Side-chain recognition between a minibinder and FlgN

A lysine, with its long hydrocarbon stem and charged tip, stood among the leucines and small polar residues of a mostly helical site on the target, the flagellar protein FlgN from Cellvibrionales. The binder was a 70-residue minibinder. All structures were computer models, and the effects on binding were predicted from them, not measured.

Target sequence: MIPADSHATEPQMLVAALDAELGTLIQVLDMLDIEHEALMGNDPERLEQAVAAKQNAIAAHLKSRSYRESLGLRDSLREQLEAHPTLVNGLRERALNLVTELNDLALQSKNMNARNGKLIAGLKERTNTSLKVLRPEAANITLYGDSGSAENTMGSRLLGSA

Starting binder sequence: MEKEILKEVIEALRNGDVERYMKMAARLLIAVKDAEKREEVYDALLRYEVGLNEMTLSDLESEINEILDQ

This is the structural model for those sequences.
């Protein structure tokens, strides 16, 4: 009987999943930077493109996160990795470094998003028509109570407004 | 209604249904009429999306419920 191999996710798969997740988070941060530049330039077409790119990056990141979670790495990542029985040959150190980088980029993303949100709020307040151009939600939600969750045709989030 | 939409947001995330999550998150934000609450919900969603401080799905649900209840 070979008990150890029957239930363990391959260590290389865990590291590859974290690495892929990091790559998608880098894209989220890059798109937040591009959104910031578009907001500073007051260029509605660039902002529309940046918002769409940001939403795509967030979706891709969530998919990569969902894959990582499907491998069993959900909560307490650092604790799970530190106690992981088969992360050897430097794989544990690499995985822990990836988690550190993920945490660092997550904080940067939150800070950039908060800065962008303030700029967007100021823009909406001055030009309600420009809000539609910014496509804060690009949503074609047919309903709030009919047949339930109709579709959000563009998959975006409403930007905060003051 | 916001709480019903929130339940759908959380369920989509629990199932890994990213496309549904993006749709329902947008509906949640549209349903929240108070601009300050909407900004707080938006921030909470992003913090979960990027995994800040290993924010759990339970943390997200609790935080948004608290925002909606204030």
């Amino acid at each position: 009987m070979i008990p150890a191999d029957s239930h363990a996710t391959e260590p290389q798969m865990l590291v590859a999943a974290l690495d892929a997740e990091l790559g998608t988070l880098i894209q989220v941060l890059d798109m937040l930077d591009i959104e910031h530049e578009a907001l500073m330039g007051n260029d509605p077409e660039r902002l529309e493109q940046a918002v769409a790119a940001k939403q795509n990056a967030i979706a891709a990141h969530l998919k990569s996160r969902s894959y990582r979670e499907s491998l069993g790495l959900r909560d307490s990542l650092r604790e799970q990795l530190e106690a992981h029985p088969t992360l050897v040959n430097g794989l544990r150190e690499r995985a822990l470094n990836l988690v550190t980088e993920l945490n660092d980029l997550a904080l940067q993303s939150k800070n950039m998003n908060a800065r962008n949100g303030k700029l967007i709020a100021g823009l909406k307040e001055r030009t309600n028509t420009s809000l539609k151009v910014l496509r804060p939600e690009a949503a074609n939600i047919t309903l709030y109570g009919d047949s339930g969750s109709a579709e959000n045709t563009m998959g975006s989030r409403l930007l905060g407004s003051a | 209604m916001e709480k019903e939409i929130l339940k759908e947001v959380i369920e989509a995330l629990r199932n890994g249904d990213v496309e549904r999550y993006m749709k329902m998150a947008a509906r949640l934000l549209i349903a929240v009429k108070d601009a300050e609450k909407r900004e707080e919900v938006y921030d909470a969603l992003l913090r979960y999306e990027v995994g800040l401080n290993e924010m759990t799905l339970s943390d997200l649900e609790s935080e948004i419920n608290e925002i909606l209840d204030q």

That lysine, Lys110, lay against Arg47 in the binder's third helix. Nearby, binder Leu46 met target Asn113, and binder Val50 met target Leu25 and Ala106. The binder's second helix laid Val18, Tyr21 and Met22 along the target helix running from Gln55 to Lys63.

When Arg27→Thr and Leu46→Asp were applied in round 1, predicted binding fell sharply. Asp46 hydrogen-bonded to target Asn113, where leucine had packed, while position 27 stayed marginal and the binder shifted. The cost of stripping water from a carboxylate may have outweighed the new bond.

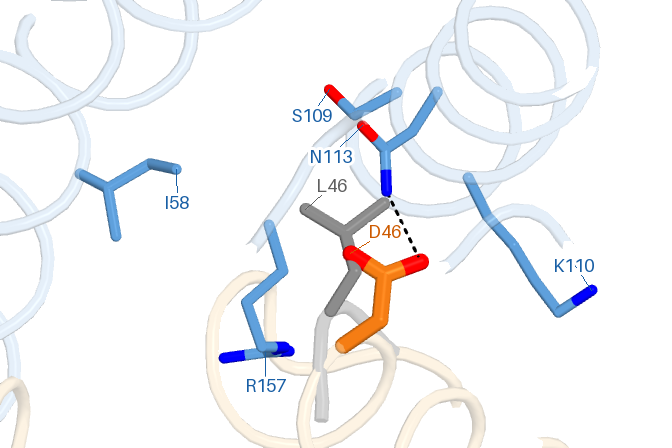
Leu46→Asp, with the old side chain gray, the new one orange and target residues, including Lys110 and Asn113, blue. Dashes in these pictures mark polar contacts in a single prediction; the description keeps to bonds found in a majority of the models.

Taken together, Tyr21→Gly and Leu29→Ile in round 2 were predicted to tighten binding, and both were carried forward. Glycine gave up the tyrosine's contact with target Leu62, and neither residue at 29 held a steady contact. The binder moved and its Asp43 gained a salt bridge to target Lys110, but the contacts at the substituted positions did not explain the improvement.

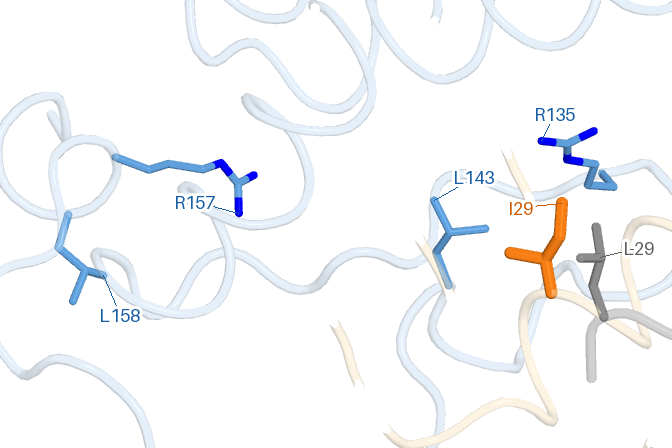
Leu29→Ile, shown with target Arg135, Leu143, Arg157 and Leu158.

The Ile29→Val and Glu49→Asp variant of round 3 was dropped, with far weaker computed binding. Ile29 had made no lasting contact, whereas Glu49 had rested on target Ile58. The shorter aspartate may have lacked that reach, although the variant could not be placed reliably enough to tell.

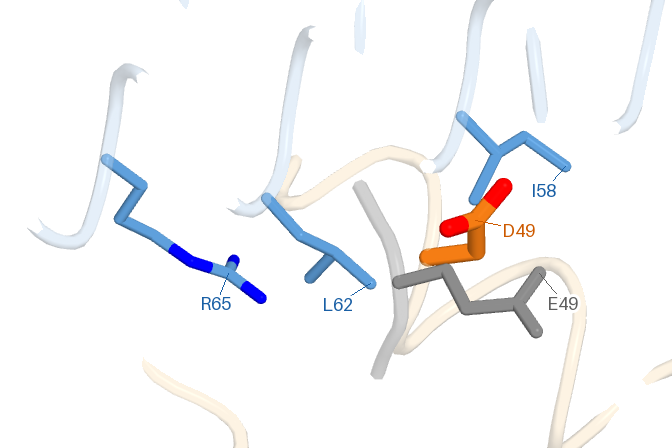
Glu49→Asp laid onto the earlier design's pose, with target Ile58, Leu62 and Arg65.

As for Ala26→Tyr and Glu39→Asp in round 4, predicted binding suffered greatly. Ala26 had grazed target Arg135, and Glu39 had brushed target Ala114, Gly117 and Lys118. No dependable arrangement emerged for the variant, and such light contacts left the cause unclear.

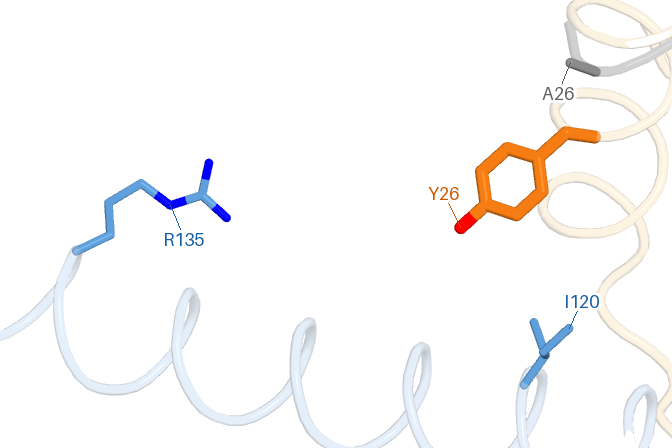
Ala26→Tyr, shown with target Ile120 and Arg135.

When round 5 introduced Leu46→Phe and Arg47→Asp, predicted binding rose, giving a new best design so far. Phe46 kept the leucine's contacts with target Ser109 and Asn113 and added Lys110. Asp47 lay against that lysine as arginine had, but also formed a salt bridge to it, while binder Asp43 lost its own. A broader nonpolar surface and a complementary charge could each have helped.

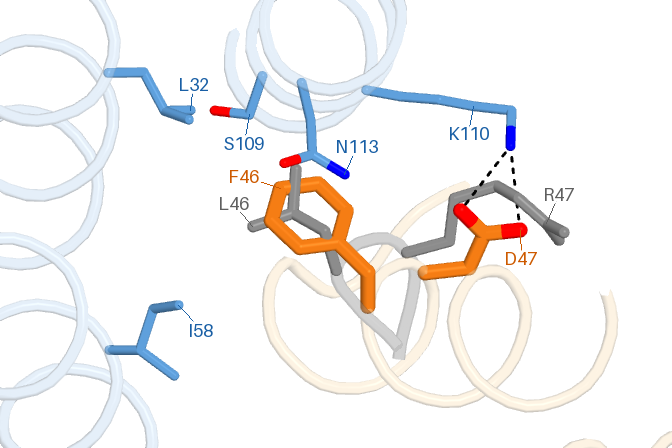
Leu46→Phe and Arg47→Asp, shown with target Ser109, Lys110 and Asn113.

As a pair, Ala35→Glu and Tyr48→Ala in round 6 were expected to bind far less tightly than the best design so far. Ala35 had no steady partner, but Tyr48 had leaned on target Leu62 and Arg65, with a backbone hydrogen bond to the latter. Removing the ring plausibly took away that support, though the variant's placement was uncertain.

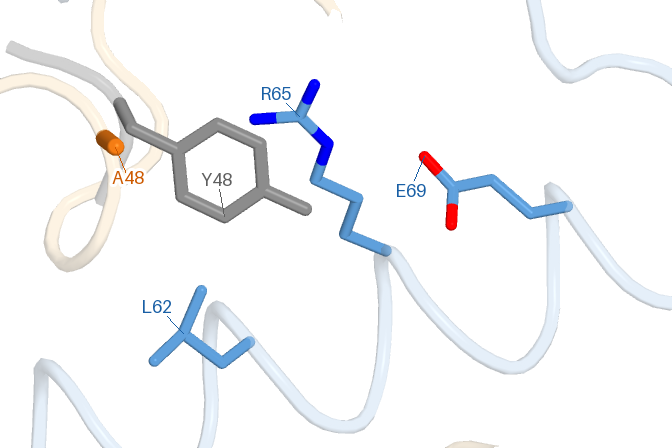
Tyr48→Ala laid onto the earlier design's pose, with target Leu62, Arg65 and Glu69.

The Glu19→His and Phe46→Glu variant of round 7 was discarded, its modelled binding far worse. His19 lost the glutamate's salt bridge to target Lys63. Glu46 hydrogen-bonded to target Asn113 but gave up the ring's packing against Ser109 and Lys110. Either loss could have mattered, and the acid at 46 echoed round 1.

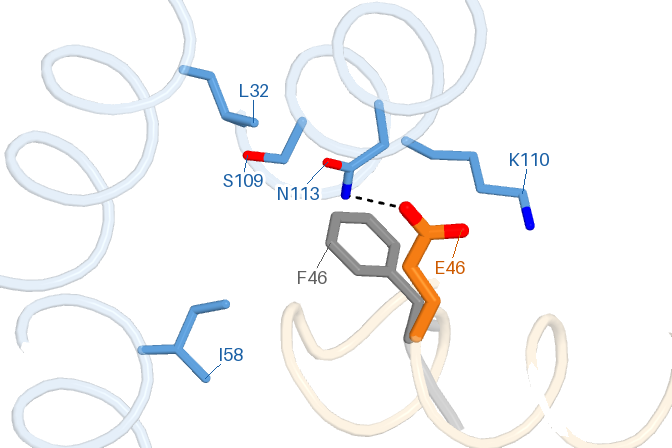
Phe46→Glu, shown with target Ser109, Lys110 and Asn113.

With Gly21→Tyr and Ile29→Leu in round 8, predicted binding improved, and this became the best design so far. Where neither position had held a contact, Tyr21 now met target Leu62 and Leu29 met target Ser156. The binder shifted, bringing Phe46 off target Lys110 and onto Leu32. This reversed round 2, suggesting that the pair's value depended on the residues at 46 and 47.

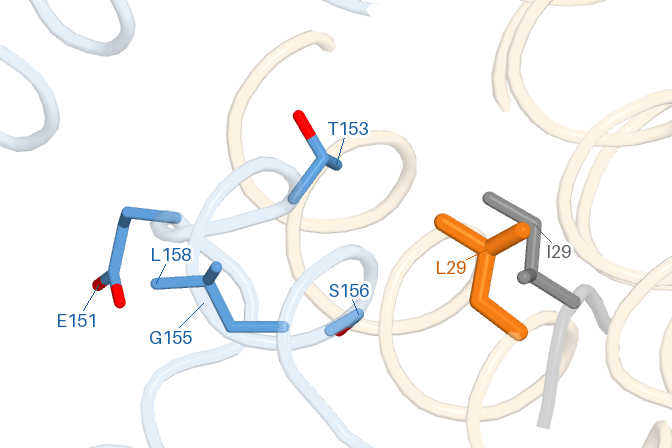
Ile29→Leu, shown with target Glu151, Ser156 and Leu158.

When Lys23→Arg and Phe46→Tyr were applied in round 9, computed binding went down. Position 23 lost only a glancing contact with target Glu151. Tyr46 hydrogen-bonded to target Ser109 but left Leu32 and Ile58, so its hydroxyl may have drawn the ring away from nonpolar partners.

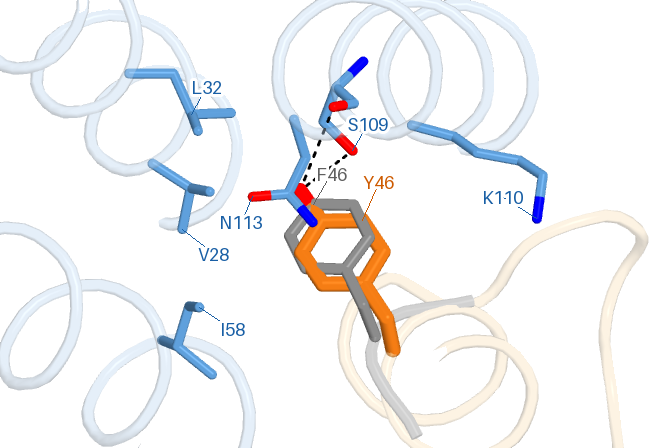
Phe46→Tyr, shown with target Leu32, Ile58 and Ser109.

Taken together, Val18→Leu and Met22→Leu in round 10 were predicted to loosen binding. Leu18 kept target Leu62 and Lys63 but lost Ala59. Met22 had stretched across target Gln55, Ile58 and Ala59, whereas Leu22 only skimmed Ala59 and Arg135. Shape apparently mattered along this helix, since both positions had stayed nonpolar.

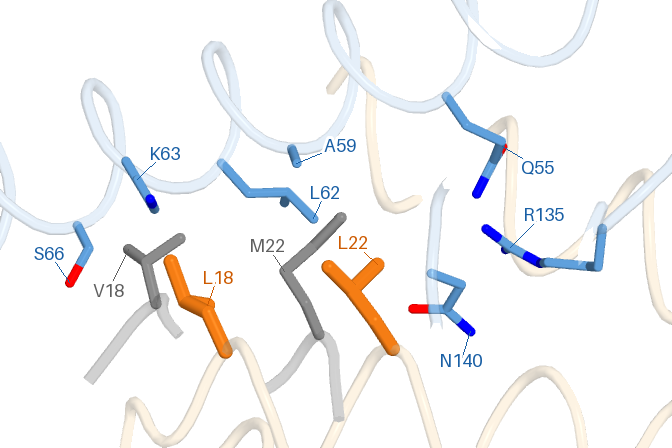
Val18→Leu and Met22→Leu, shown with target Gln55, Ala59, Leu62 and Lys63.

The Arg14→Tyr and Thr56→Lys variant of round 11 brought no clear predicted gain or loss and was set aside. Before and after, position 14 scarcely reached target Arg74 and position 56 rested on target Asp75, consistent with a tolerant edge of the interface.

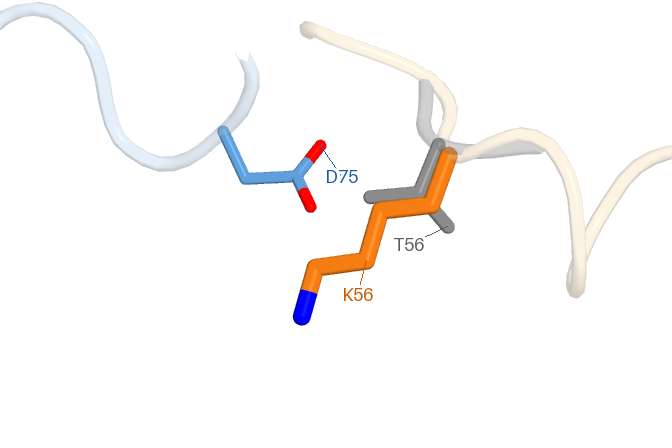
Thr56→Lys, shown with target Asp75.

In the case of Gly16→Gln and Val50→Phe, in round 12, modelled binding suffered badly. Gln16 turned a faint contact with target Ser66 into packing and a hydrogen bond to its backbone. Phe50 kept target Leu25 but exchanged Ala106 and Ser109 for Val28, Ile58 and His61. The larger ring may have displaced the binder, whose Met22 and Ile30 both lost contacts.

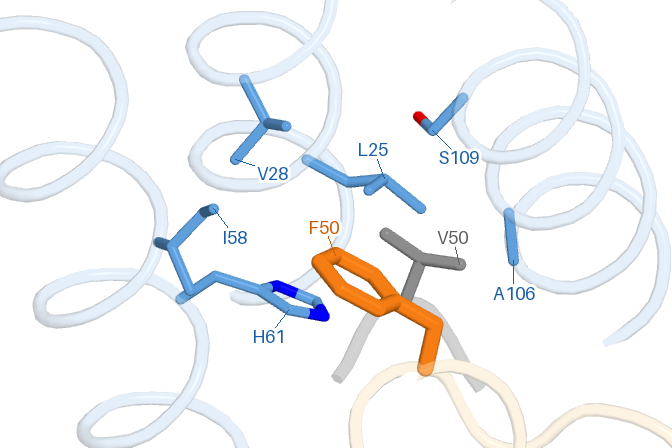
Val50→Phe, shown with target Leu25, Val28, Ile58 and His61.

When round 13 applied Met22→Phe and Leu29→Ile, predicted binding declined. Phe22 covered the same target residues as methionine, while Ile29 lost target Ser156. Elsewhere, binder Phe46 left target Leu32, and hydrogen bonds to target Lys54 and Asn113 disappeared, so the harm may have been partly indirect.

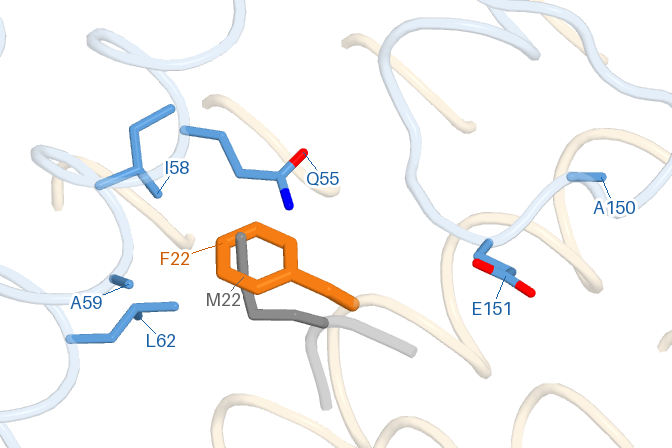
Met22→Phe, shown with target Gln55, Ile58 and Ala59.

Together, Leu52→Phe and Glu54→Asp in round 14 were expected to leave binding about as tight, and were not kept. Phe52 lay on target Leu107 and Lys110, as leucine had. Asp54 lost a hydrogen bond to the backbone of target Leu77, which was perhaps worth little or was offset by the ring.

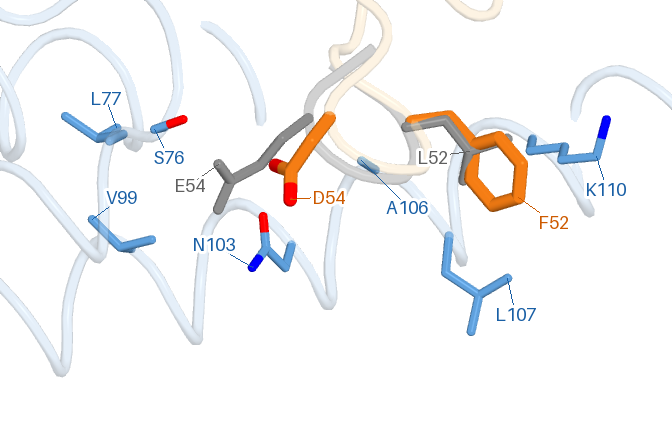
Leu52→Phe and Glu54→Asp, shown with target Leu77, Asn103, Leu107 and Lys110.

The Phe46→Gln and Val50→Tyr variant of round 15 was rejected, with much poorer predicted binding. Gln46 touched target Lys110 in place of Leu32, Ile58, Ser109 and Asn113. Tyr50 left target Leu25 and spread onto much of the vacated surface as the binder shifted. That broad contact apparently could not replace the earlier fit.

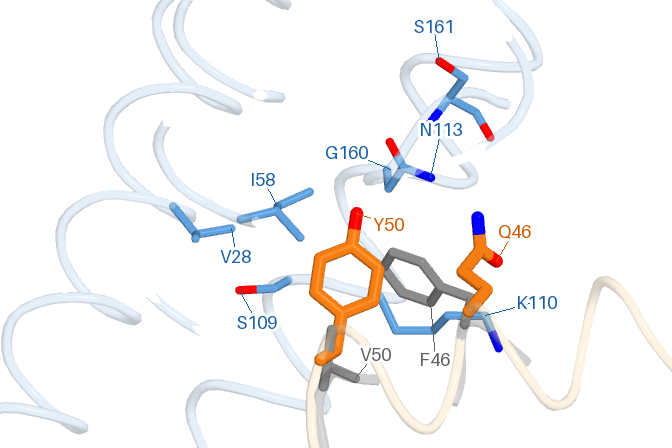
Phe46→Gln and Val50→Tyr, shown with target Val28, Ile58, Lys110 and Asn113.

As for Lys23→Leu and Thr56→Ser in round 16, computed binding was essentially unaffected, and neither was retained. Leu23 settled against target Ile141, where lysine had only grazed Glu151, while Ser56 drew back from target Asp75. The effects may have been small or may have cancelled.

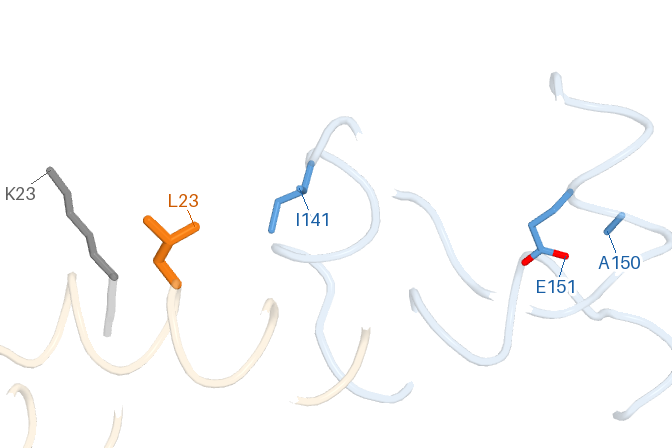
Lys23→Leu, shown with target Ile141, Ala150 and Glu151.

When Tyr42→Thr and Val50→Trp were applied in round 17, predicted binding dropped steeply. Tyr42 had hydrogen-bonded to target Lys54 and lain against Arg157, and Val50 had fitted among target Leu25, Ala106 and Ser109. The variant gave no trustworthy complex, but lost reach at 42 and crowding at 50 were both plausible causes.

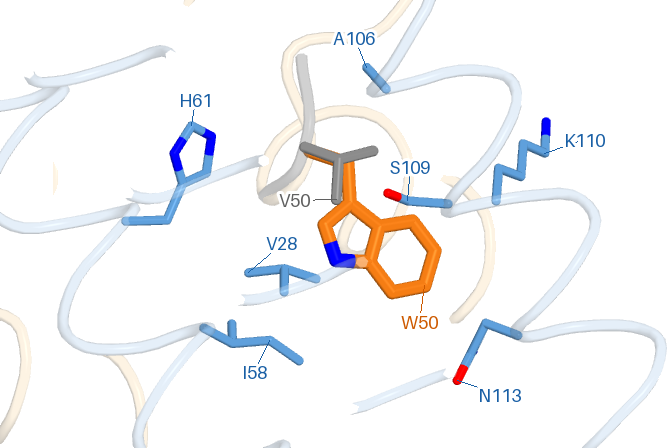
Val50→Trp laid onto the earlier design's pose, with target Val28, Ile58, Ala106 and Ser109.

Taken as a pair, Lys23→Thr and Ile30→Leu in round 18 were predicted to bind about as tightly as the best design so far, which stayed in place. Thr23 lost a faint contact with target Glu151, and Leu30 lost the isoleucine's packing against target Leu159. Neither contact appeared essential.

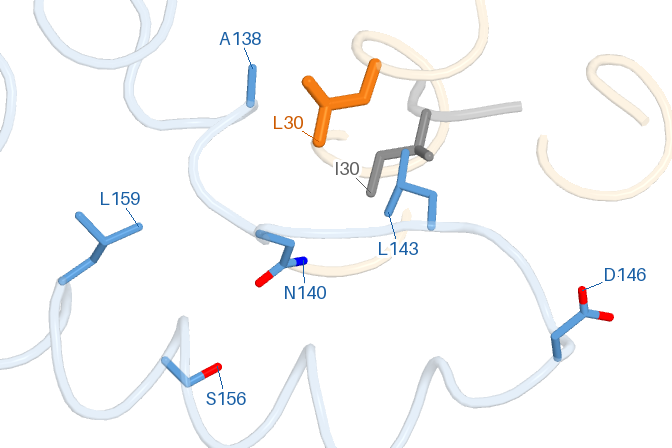
Ile30→Leu, shown with target Leu143, Ser156 and Leu159.

The best design overall was that of round 8. It differed from the start only by Leu46→Phe and Arg47→Asp, and had a confidently modelled interface and far better predicted binding.

Final binder sequence: MEKEILKEVIEALRNGDVERYMKMAARLLIAVKDAEKREEVYDALFDYEVGLNEMTLSDLESEINEILDQ

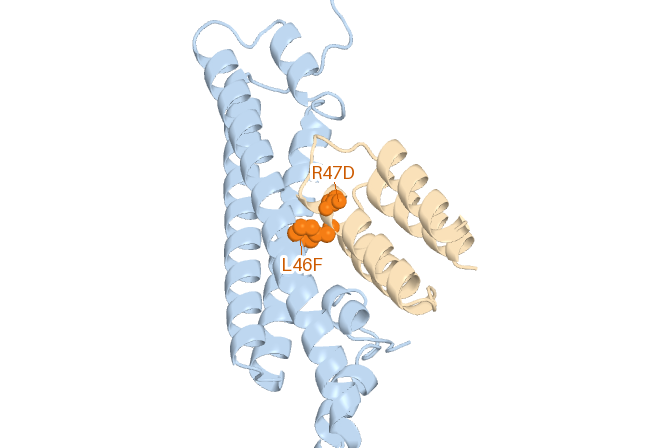
The final complex, with the target pale blue, the binder pale orange and the side chains that differ from the start as orange spheres.

Against this target, the predictions favored a third helix carrying a nonpolar aromatic ring at 46, facing target Leu32, Ile58, Ser109 and Asn113, together with an acid at 47 to pair with target Lys110. They favored a compact valine at 50, and keeping Tyr42, Tyr48 and Glu49. On the second helix they favored Val18, Tyr21 and a flexible Met22 along the target's Gln55 to Lys63 stretch, with Glu19 opposite that lysine and Leu29 against target Ser156.

Variants with acidic or polar side chains at 46, aromatic bulk at 50, or shorter side chains at 42, 48 or 49 were all predicted to bind worse, even where new hydrogen bonds formed. Binder positions 14, 23, 30, 52, 54 and 56 appeared more tolerant. Because substitutions came in pairs, these preferences remained inferences, firmest at 46 and 50, where several variants agreed.